# Minibinder mutations against a stress-response A/B barrel protein

The target is a stress-response A/B barrel domain-containing protein from Desulfovibrionaceae.

Target sequence: MLKHIVWWTLKDEAEGATGAENGRKMLEMLRGLEGRIPSLRSIDVSMEFLGSTTEPCQIILLSTHDDAEGLKAYAEHPEHMKCVEFIKKIVASRKAIDFIV

Starting binder: GLSEEEVRRLDFDSEDYVWYLDSAARSGVPEAKRLLRRLSRLARRGELPPENRRRFERARREIAEAARSGRYEPFNPRRLRRYLA

The two are predicted to dock like this:
């Protein structure tokens, strides 16, 4: 099983909205992927962080896939592409960890 | 999808977005094939912002050379990390 973790910071303003407003749209779009992409086994997205968090982060995603082929199919899925089209306009930074369990 | 105006204003942070679209198109994703055709048309007509036209045309040349030389690597997470949510 492959676990895919991504966390982002957002531009202060983009697309006529604040980072907070854009983050909520992004959260809804990413959560909406659940059940729409066969290779997406599970997805958790949050904008709520405990004070113990050490990394600059405004939104985090954890997804699971069977393997690297499953991650590729997820990345190239039309529903994921719609998310990418918005995310690339509003994101300031991105970090990711992909690991096998 | 994107409207024609949205495609004209689509910002390429890097050439890697074109590589992402190409990988999806080669995997048979119709939306990616369509977007690449639209970008090609706009580039030929001089209707892309100059920086985006330059990045698009350069990426298309590099992809074609990689494919011709057998060095094309379909989907590379390191290259495409900005476009993997």
């Amino acid at each position: 099983m492959l676990k895919h973790i991504v966390w982002w910071t957002l531009k202060d303003e983009a697309e006529g909205a604040t980072g907070a407003e854009n983050g909520r749209k992004m959260l809804e779009m990413l959560r909406g992927l659940e059940g729409r992409i066969p290779s997406l086994r599970s997805i958790d997205v949050s904008m709520e962080f405990l004070g113990s968090t050490t990394e600059p982060c405004q939104i985090i995603l954890l997804s699971t896939h069977d393997d690297a082929e499953g991650l590729k199919a997820y990345a190239e899925h039309p529903e994921h592409m719609k998310c990418v089209e918005f995310i690339k306009k509003i994101v300031a930074s991105r970090k990711a960890i992909d690991f096998i369990v | 999808g994107l409207s024609e105006e949205e495609v004209r204003r689509l910002d390429f942070d890097s050439e890697d977005y074109v590589w992402y679209l190409d990988s999806a198109a080669r995997s048979g994703v119709p939306e990616a094939k369509r977007l690449l055709r639209r970008l090609s048309r706009l580039a030929r007509r001089g209707e892309l912002p100059p920086e985006n036209r330059r990045r698009f045309e350069r990426a298309r040349r590099e992809i074609a050379e990689a494919a011709r030389s057998g060095r094309y690597e379909p989907f590379n997470p390191r290259r495409l990390r900005r476009y993997l949510a």

Every structure and outcome here is a model's prediction about the interface, and none comes from a laboratory measurement.

## Tyr17 to Glu and Ala32 to His

Changing binder Tyr17 to Glu and Ala32 to His gives a poorer predicted binder. Tyr17, in helix 2, lies against target Lys88, while Ala32, in helix 3, only grazes target Met81. Glutamate could pair with a lysine, but it offers no ring for the lysine's hydrocarbon stem to rest on. The mutant has no reliable pose, and either mutation could be responsible.

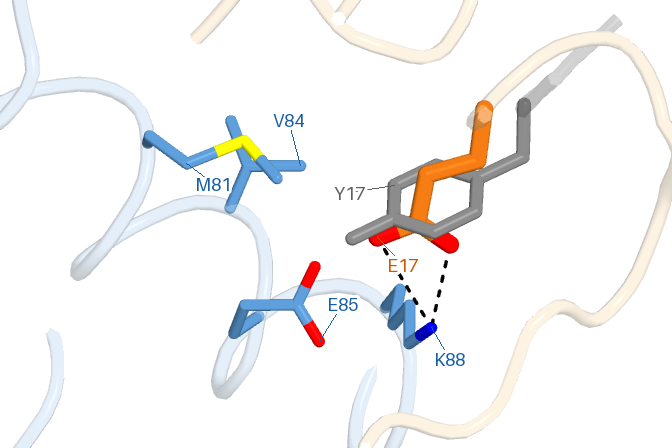
Tyr17 to Glu near target Met81, Val84, Glu85 and Lys88, with the old side chain gray, the new one orange and target residues blue. Here and below, any dashes link polar atoms that lie close in one sampled model; the discussion ignores those that don't recur across predictions.

## Leu21 to Arg and Arg81 to Glu

With Leu21 changed to Arg and Arg81 to Glu, the binder ranks worse. Leu21, in helix 2, brushes target Met81, and Arg81, in helix 5, makes a backbone hydrogen bond to target Arg94. A charge beside the nonpolar methionine may be costly, but the mutant's placement is too uncertain to show this.

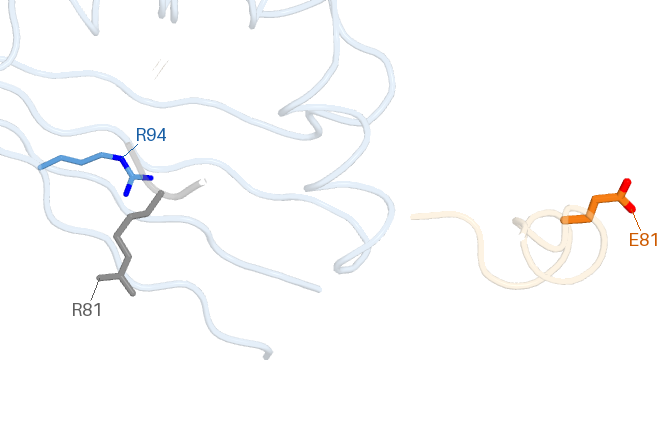
Arg81 to Glu beside target Arg94, with the mutant laid onto the earlier pose.

## Tyr17 to Asn

Tyr17 to Asn, on its own, lowers predicted affinity. No dependable pose emerges. Asparagine is short and polar, so it probably cannot replace the broad surface that tyrosine presents to target Lys88.

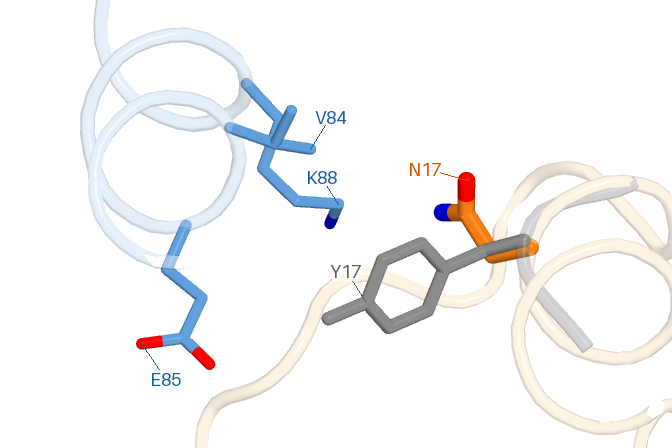
Tyr17 to Asn near target Val84, Glu85 and Lys88, overlaid on the earlier pose.

## Glu31 to Ala and Glu73 to Ser

The predicted effect of Glu31 to Ala with Glu73 to Ser is negative. Binder Glu31, in helix 3, rests against target Pro78, whereas Glu73, in helix 5, has no persistent partner on the target. Alanine may be too short to reach the proline, though the unresolved pose and the second mutation leave that open.

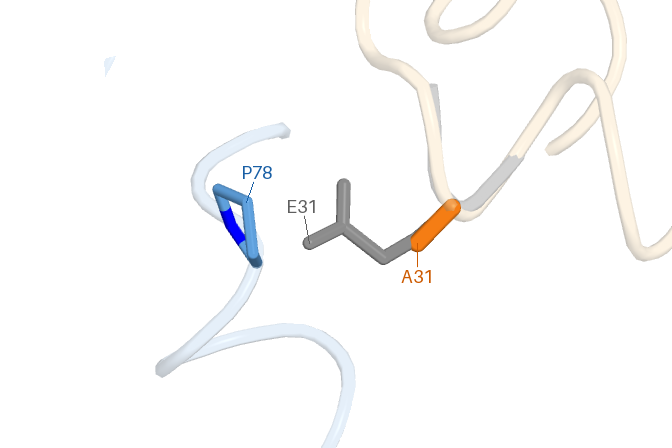
Glu31 to Ala beside target Pro78, overlaid on the earlier pose.

## Val29 to Met

Val29 to Met is predicted to destabilize the complex. This binder residue sits in the loop after helix 2 and touches target Pro78. The model cannot place the mutant with confidence, but a compact, branched side chain may suit the spot better than a long, flexible one.

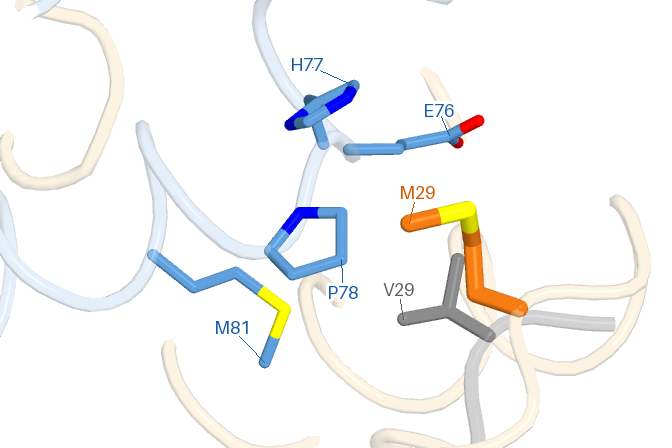
Val29 to Met among target Glu76, His77, Pro78 and Met81.

## Tyr83 to Lys

Replacing Tyr83 with Lys makes a poorer predicted binder. The tyrosine, in helix 5, covers target Val84 and Lys88. Lysine gives up the ring and could bring a like charge near target Lys88, both plausible costs, although there is no trustworthy pose to confirm them.

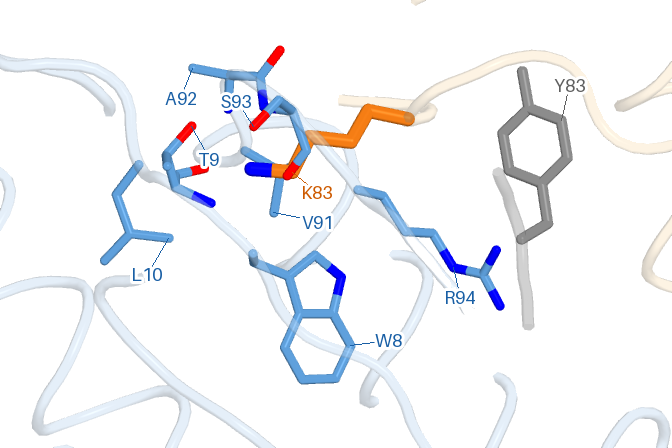
Tyr83 to Lys, overlaid on the earlier pose, near target Trp8 to Leu10 and Val91 to Arg94.

## Ala25 to Ile and Arg82 to Ser

Ala25 to Ile together with Arg82 to Ser ranks worse, with an uncertain pose. Neither binder position, in helices 2 and 5 respectively, consistently touches the target, so contacts do not explain the result.

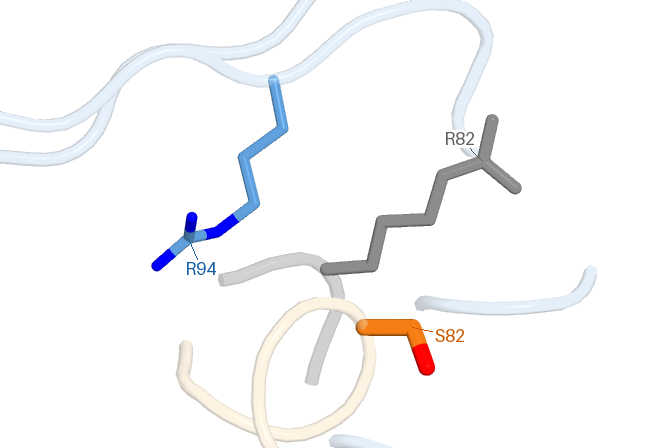
Arg82 to Ser near target Arg94.

## Tyr17 to Leu and Leu84 to Lys

Predicted affinity is lower for Tyr17 to Leu combined with Leu84 to Lys. Binder Leu84, in the C-terminal loop, nestles among target His4, Leu71, Tyr74 and Ala75 and makes a backbone hydrogen bond to Arg94. A charge is probably unwelcome in that largely nonpolar pocket. However, the ring against target Lys88 is removed too, and no clear pose separates the effects. The starting design remains the running best.

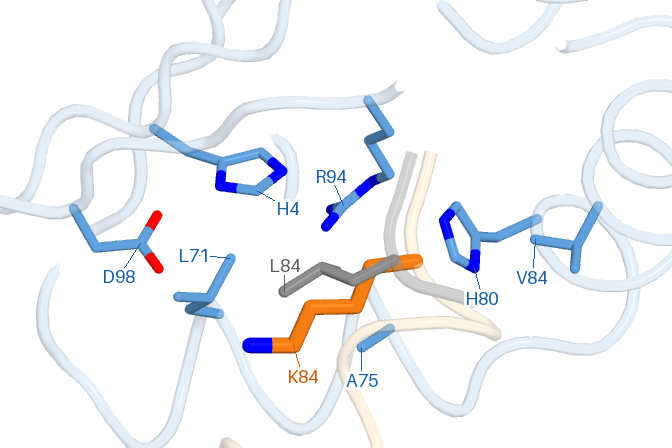
Leu84 to Lys among target His4, Leu71, Ala75, His80, Val84, Arg94 and Asp98.

## Arg81 to Gln

Arg81 to Gln yields a better predicted binder and becomes the running best. The backbone hydrogen bond to target Arg94 is present before and after, so the gain may come from removing a positive charge near that arginine. The earlier glutamate also removed it, but added a negative charge and came with Leu21 to Arg, which could have masked a benefit.

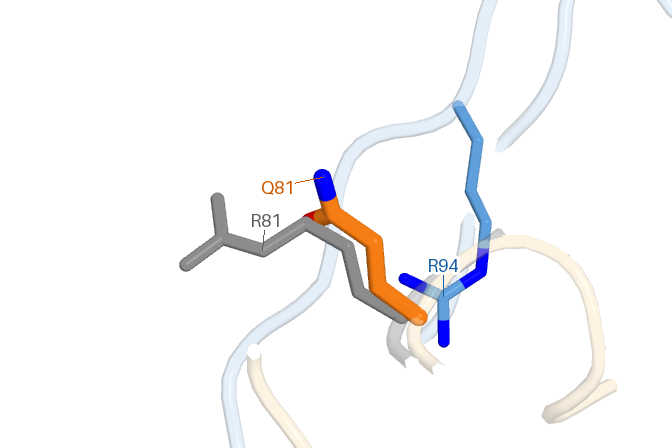
Arg81 to Gln beside target Arg94.

## Leu36 to Phe and Gln81 to Arg

Leu36 to Phe with Gln81 back to Arg ranks far worse and leaves no credible pose. The reversion undoes the preceding gain and restores a positive charge near target Arg94. Binder Leu36, in helix 3, has no regular contact with the target, so any added cost of phenylalanine may arise within the binder's own fold.

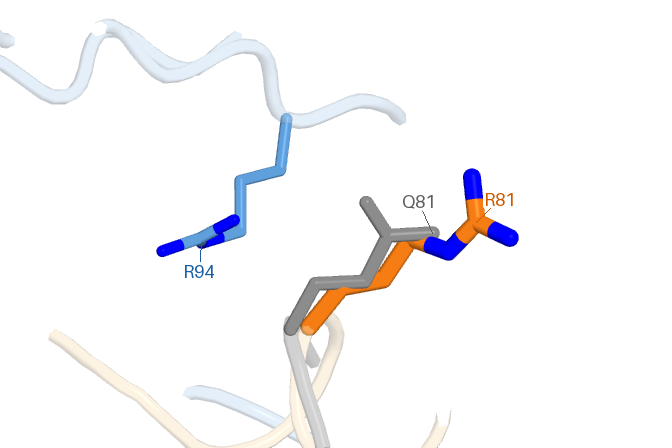
Gln81 to Arg beside target Arg94.

## Phe75 to Leu

Phe75 to Leu has a strongly negative predicted effect. In the running best, this helix 5 ring leans on target Lys72 and Ala75. The smaller leucine may fit that surface poorly, but the mutant cannot be positioned reliably, so the result does not establish that a ring is required.

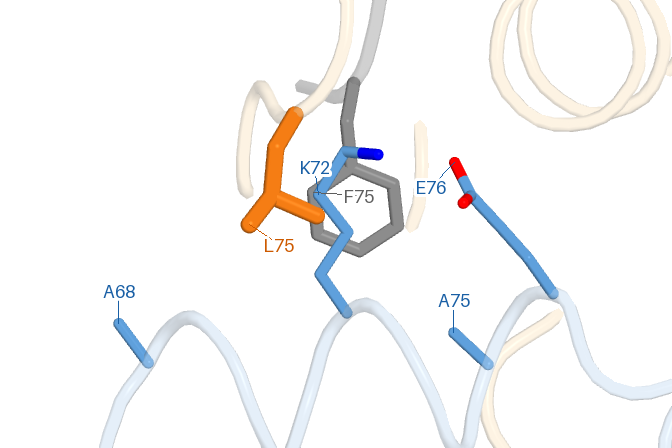
Phe75 to Leu near target Ala68, Lys72, Ala75 and Glu76.

## Leu80 to Ile and Leu84 to Val

Together, Leu80 to Ile and Leu84 to Val are predicted to stabilize the complex, and both carry forward. Binder position 80, in helix 5, has no lasting target contact in either form. The new valine keeps the backbone bond to target Arg94 and the contact with Ala75, but gives up those with His4, Leu71 and Tyr74. A smaller nonpolar residue is thus tolerated here, though contacts do not explain the gain and neither mutation can claim it alone.

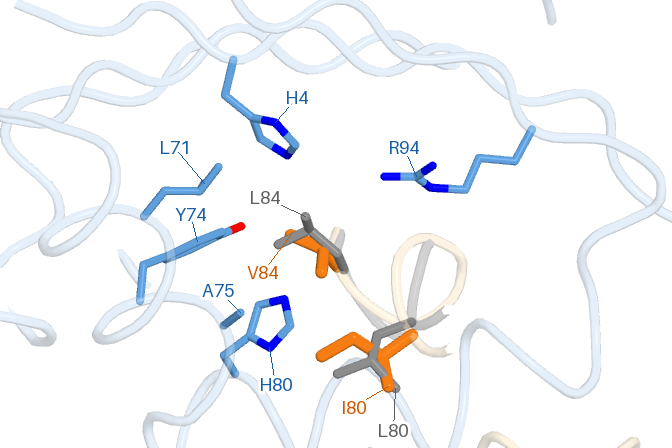
Leu84 to Val and Leu80 to Ile, with target His4, Leu71, Tyr74, Ala75, His80 and Arg94.

## Phe75 to Arg and Pro77 to Arg

Predicted affinity is higher with Phe75 to Arg and Pro77 to Arg, making this the running best. Neither helix 5 arginine settles against the target, so the phenylalanine's contacts with target Lys72 and Ala75 disappear. Meanwhile, binder Val84 gains contacts with target His4 and Leu71.

Replacing the proline may let the C-terminal segment seat better, and arginine may suit an exposed position better than leucine did. The two contributions cannot be separated, but the ring is dispensable in this combination.

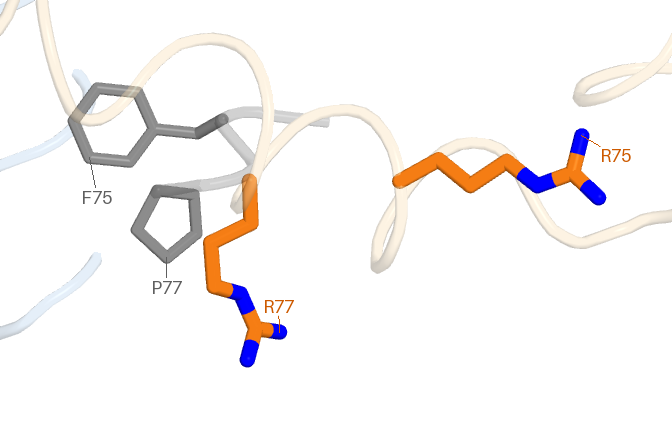
Phe75 to Arg and Pro77 to Arg, with the old binder laid onto the new pose and no target residue close enough to draw.

## Ala59 to Gly

Ala59 to Gly ranks better and joins the running best. This helix 4 position is away from the interface with either residue. Elsewhere, binder Asp11 comes to rest against target Lys88. Glycine's flexibility might permit a small adjustment of the fold, but any link is indirect.

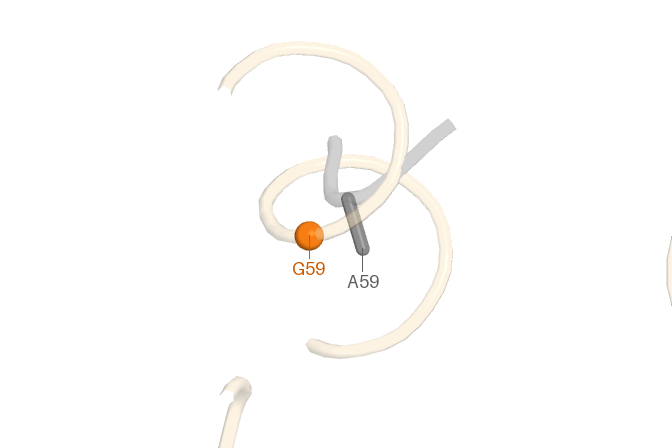
Ala59 to Gly, with no target residue close enough to draw.

## Asp11 to Tyr and Pro74 to Ala

The mutant with Asp11 to Tyr and Pro74 to Ala is a better predicted binder, and both mutations are kept. Binder position 11, in a loop, retains its backbone hydrogen bond to target Lys88 and its contacts with Lys88 and Lys89. Tyrosine may cover those lysine stems more fully than aspartate does.

Position 74, in helix 5, stays clear of the target, although alanine generally suits a helix better than proline. Either mutation could supply the gain, which comes despite binder Ala24 losing touch with target Met81.

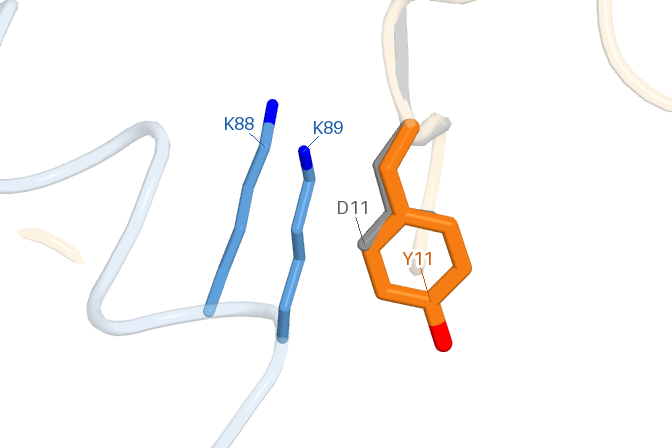
Asp11 to Tyr beside target Lys88 and Lys89.

## Tyr17 to Phe

Tyr17 to Phe is predicted to destabilize the complex. In the running best, the tyrosine lies against target Glu85 and Lys88 and hydrogen-bonds to Glu85. Phenylalanine keeps only the Lys88 contact. Since the two side chains differ by just a hydroxyl, that group appears to matter. With the asparagine result, this suggests the site favors both a ring and its polar tip.

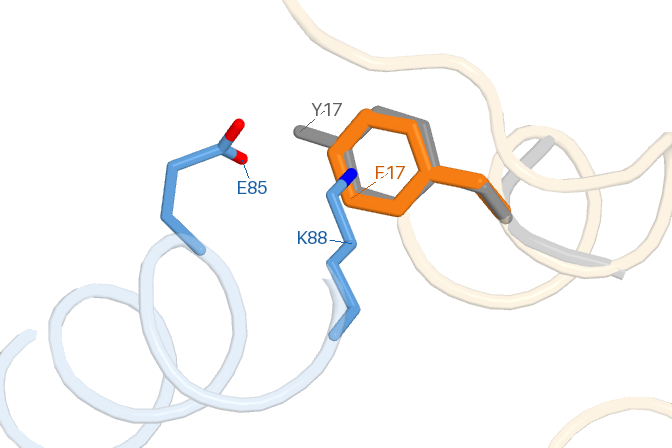
Tyr17 to Phe beside target Glu85 and Lys88.

## Glu31 to Trp

Changing Glu31 to Trp lowers predicted affinity. The tryptophan trades target Pro78 for Met81, and binder Ala24 also regains contact with Met81. The added nonpolar surface apparently does not make up for leaving the proline, a reading consistent with the earlier mutant carrying alanine here.

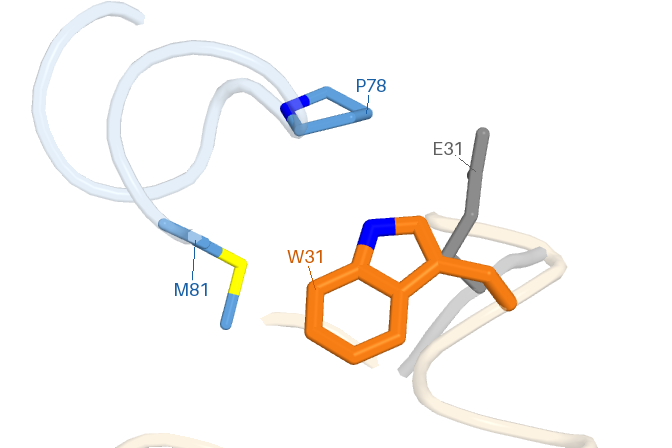
Glu31 to Trp near target Pro78 and Met81.

## Ala24 to His

Ala24 to His ranks far worse. The alanine, in helix 2, sits against target Glu76. Histidine keeps that contact, reaches target Met81 and hydrogen-bonds to the backbone of Ala75 and Glu76.

However, binder Tyr20 loses both its hydrogen bond and its packing with target Ala75, and binder Asp13 loses contact with target Lys88. The larger side chain seems to displace interactions worth more than those it adds.

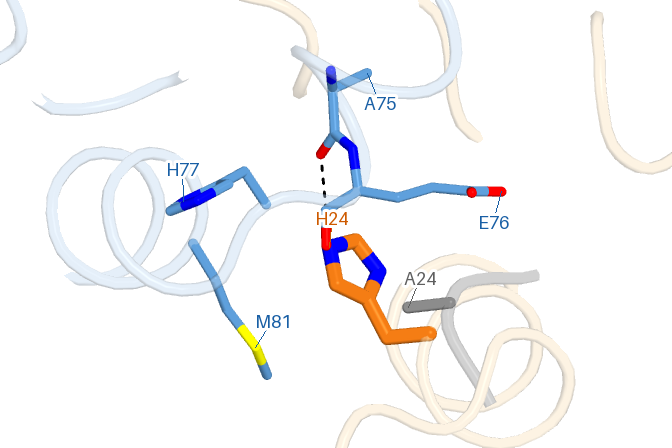
Ala24 to His among target Ala75, Glu76, His77 and Met81.

## Arg82 to Tyr

For Arg82 to Tyr, the predicted effect is negative. The binder's helix 5 arginine only skims target Arg94, while tyrosine lies against it. A ring beside an arginine is often favorable, so the contacts do not account for this outcome.

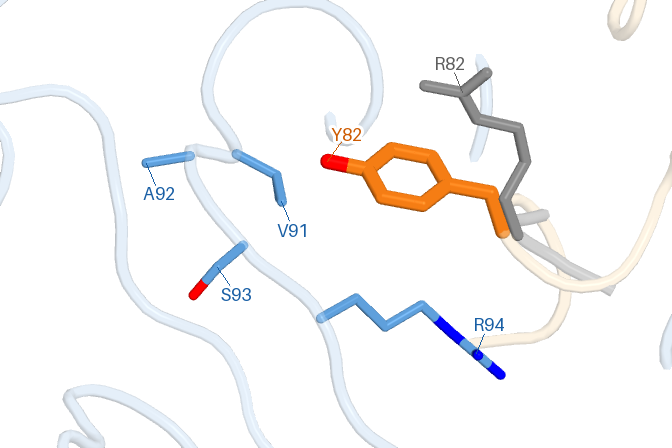
Arg82 to Tyr near target Val91, Ala92, Ser93 and Arg94.

## The best design

The overall best is the mutant that adds Asp11 to Tyr and Pro74 to Ala. It also carries Arg81 to Gln, Leu80 to Ile, Leu84 to Val, Phe75 to Arg, Pro77 to Arg and Ala59 to Gly. It ranks far better than the start, and its interface is predicted with confidence.

Final binder: GLSEEEVRRLYFDSEDYVWYLDSAARSGVPEAKRLLRRLSRLARRGELPPENRRRFERGRREIAEAARSGRYEARNRRRIQRYVA

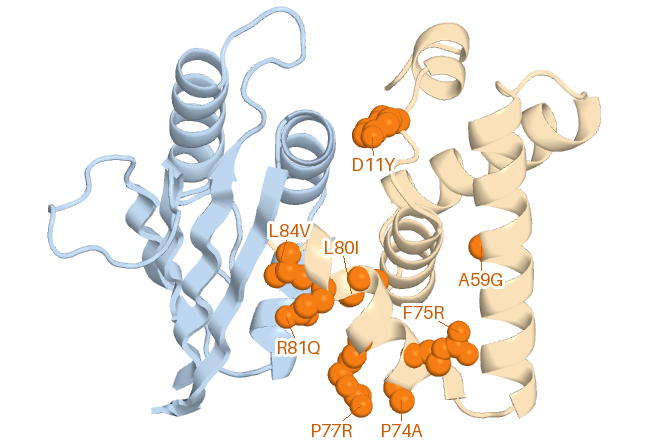
The whole final complex, with the target pale blue, the binder pale orange and side chains that differ from the start as orange spheres.

## What the predictions favor

Binder helix 2 carries much of the modelled interface. The predictions favor tyrosine at position 17, spanning target Glu85 and Lys88, and a small residue at 24. That leaves room for binder Tyr20 to lie against target Ala75, Met81 and Val84 and hydrogen-bond to His80 and the Ala75 backbone. Binder Ser23 and Ser27, never varied, bond to target Glu76, with Ser27 also reaching Lys72. Nearby, binder Val29 and Glu31 are preferred against target Pro78.

The C-terminus forms another anchor. The predictions favor neutral glutamine at binder position 81, tyrosine at 83 against target Val84 and Lys88, and a compact nonpolar residue at 84 against target His4, Leu71 and Ala75. Binder Gln81 and Val84 make backbone bonds to target Arg94, while the unvaried Ala85 makes them to target His4, Tyr74 and His80. In the early loop, binder Tyr11 and Asp13 add to the cover of target Lys88.

The predictions disfavor bulk at binder positions 24 and 31, methionine at 29, leucine at 75 and lysine at 83, and probably lysine at 84. They also caution against adding contacts for their own sake, since histidine at 24 and tyrosine at 82 both touch more of the target yet rank worse. Glycine at 59 and the pairs that replace prolines 74 and 77 suggest that residues away from the interface also deserve attention.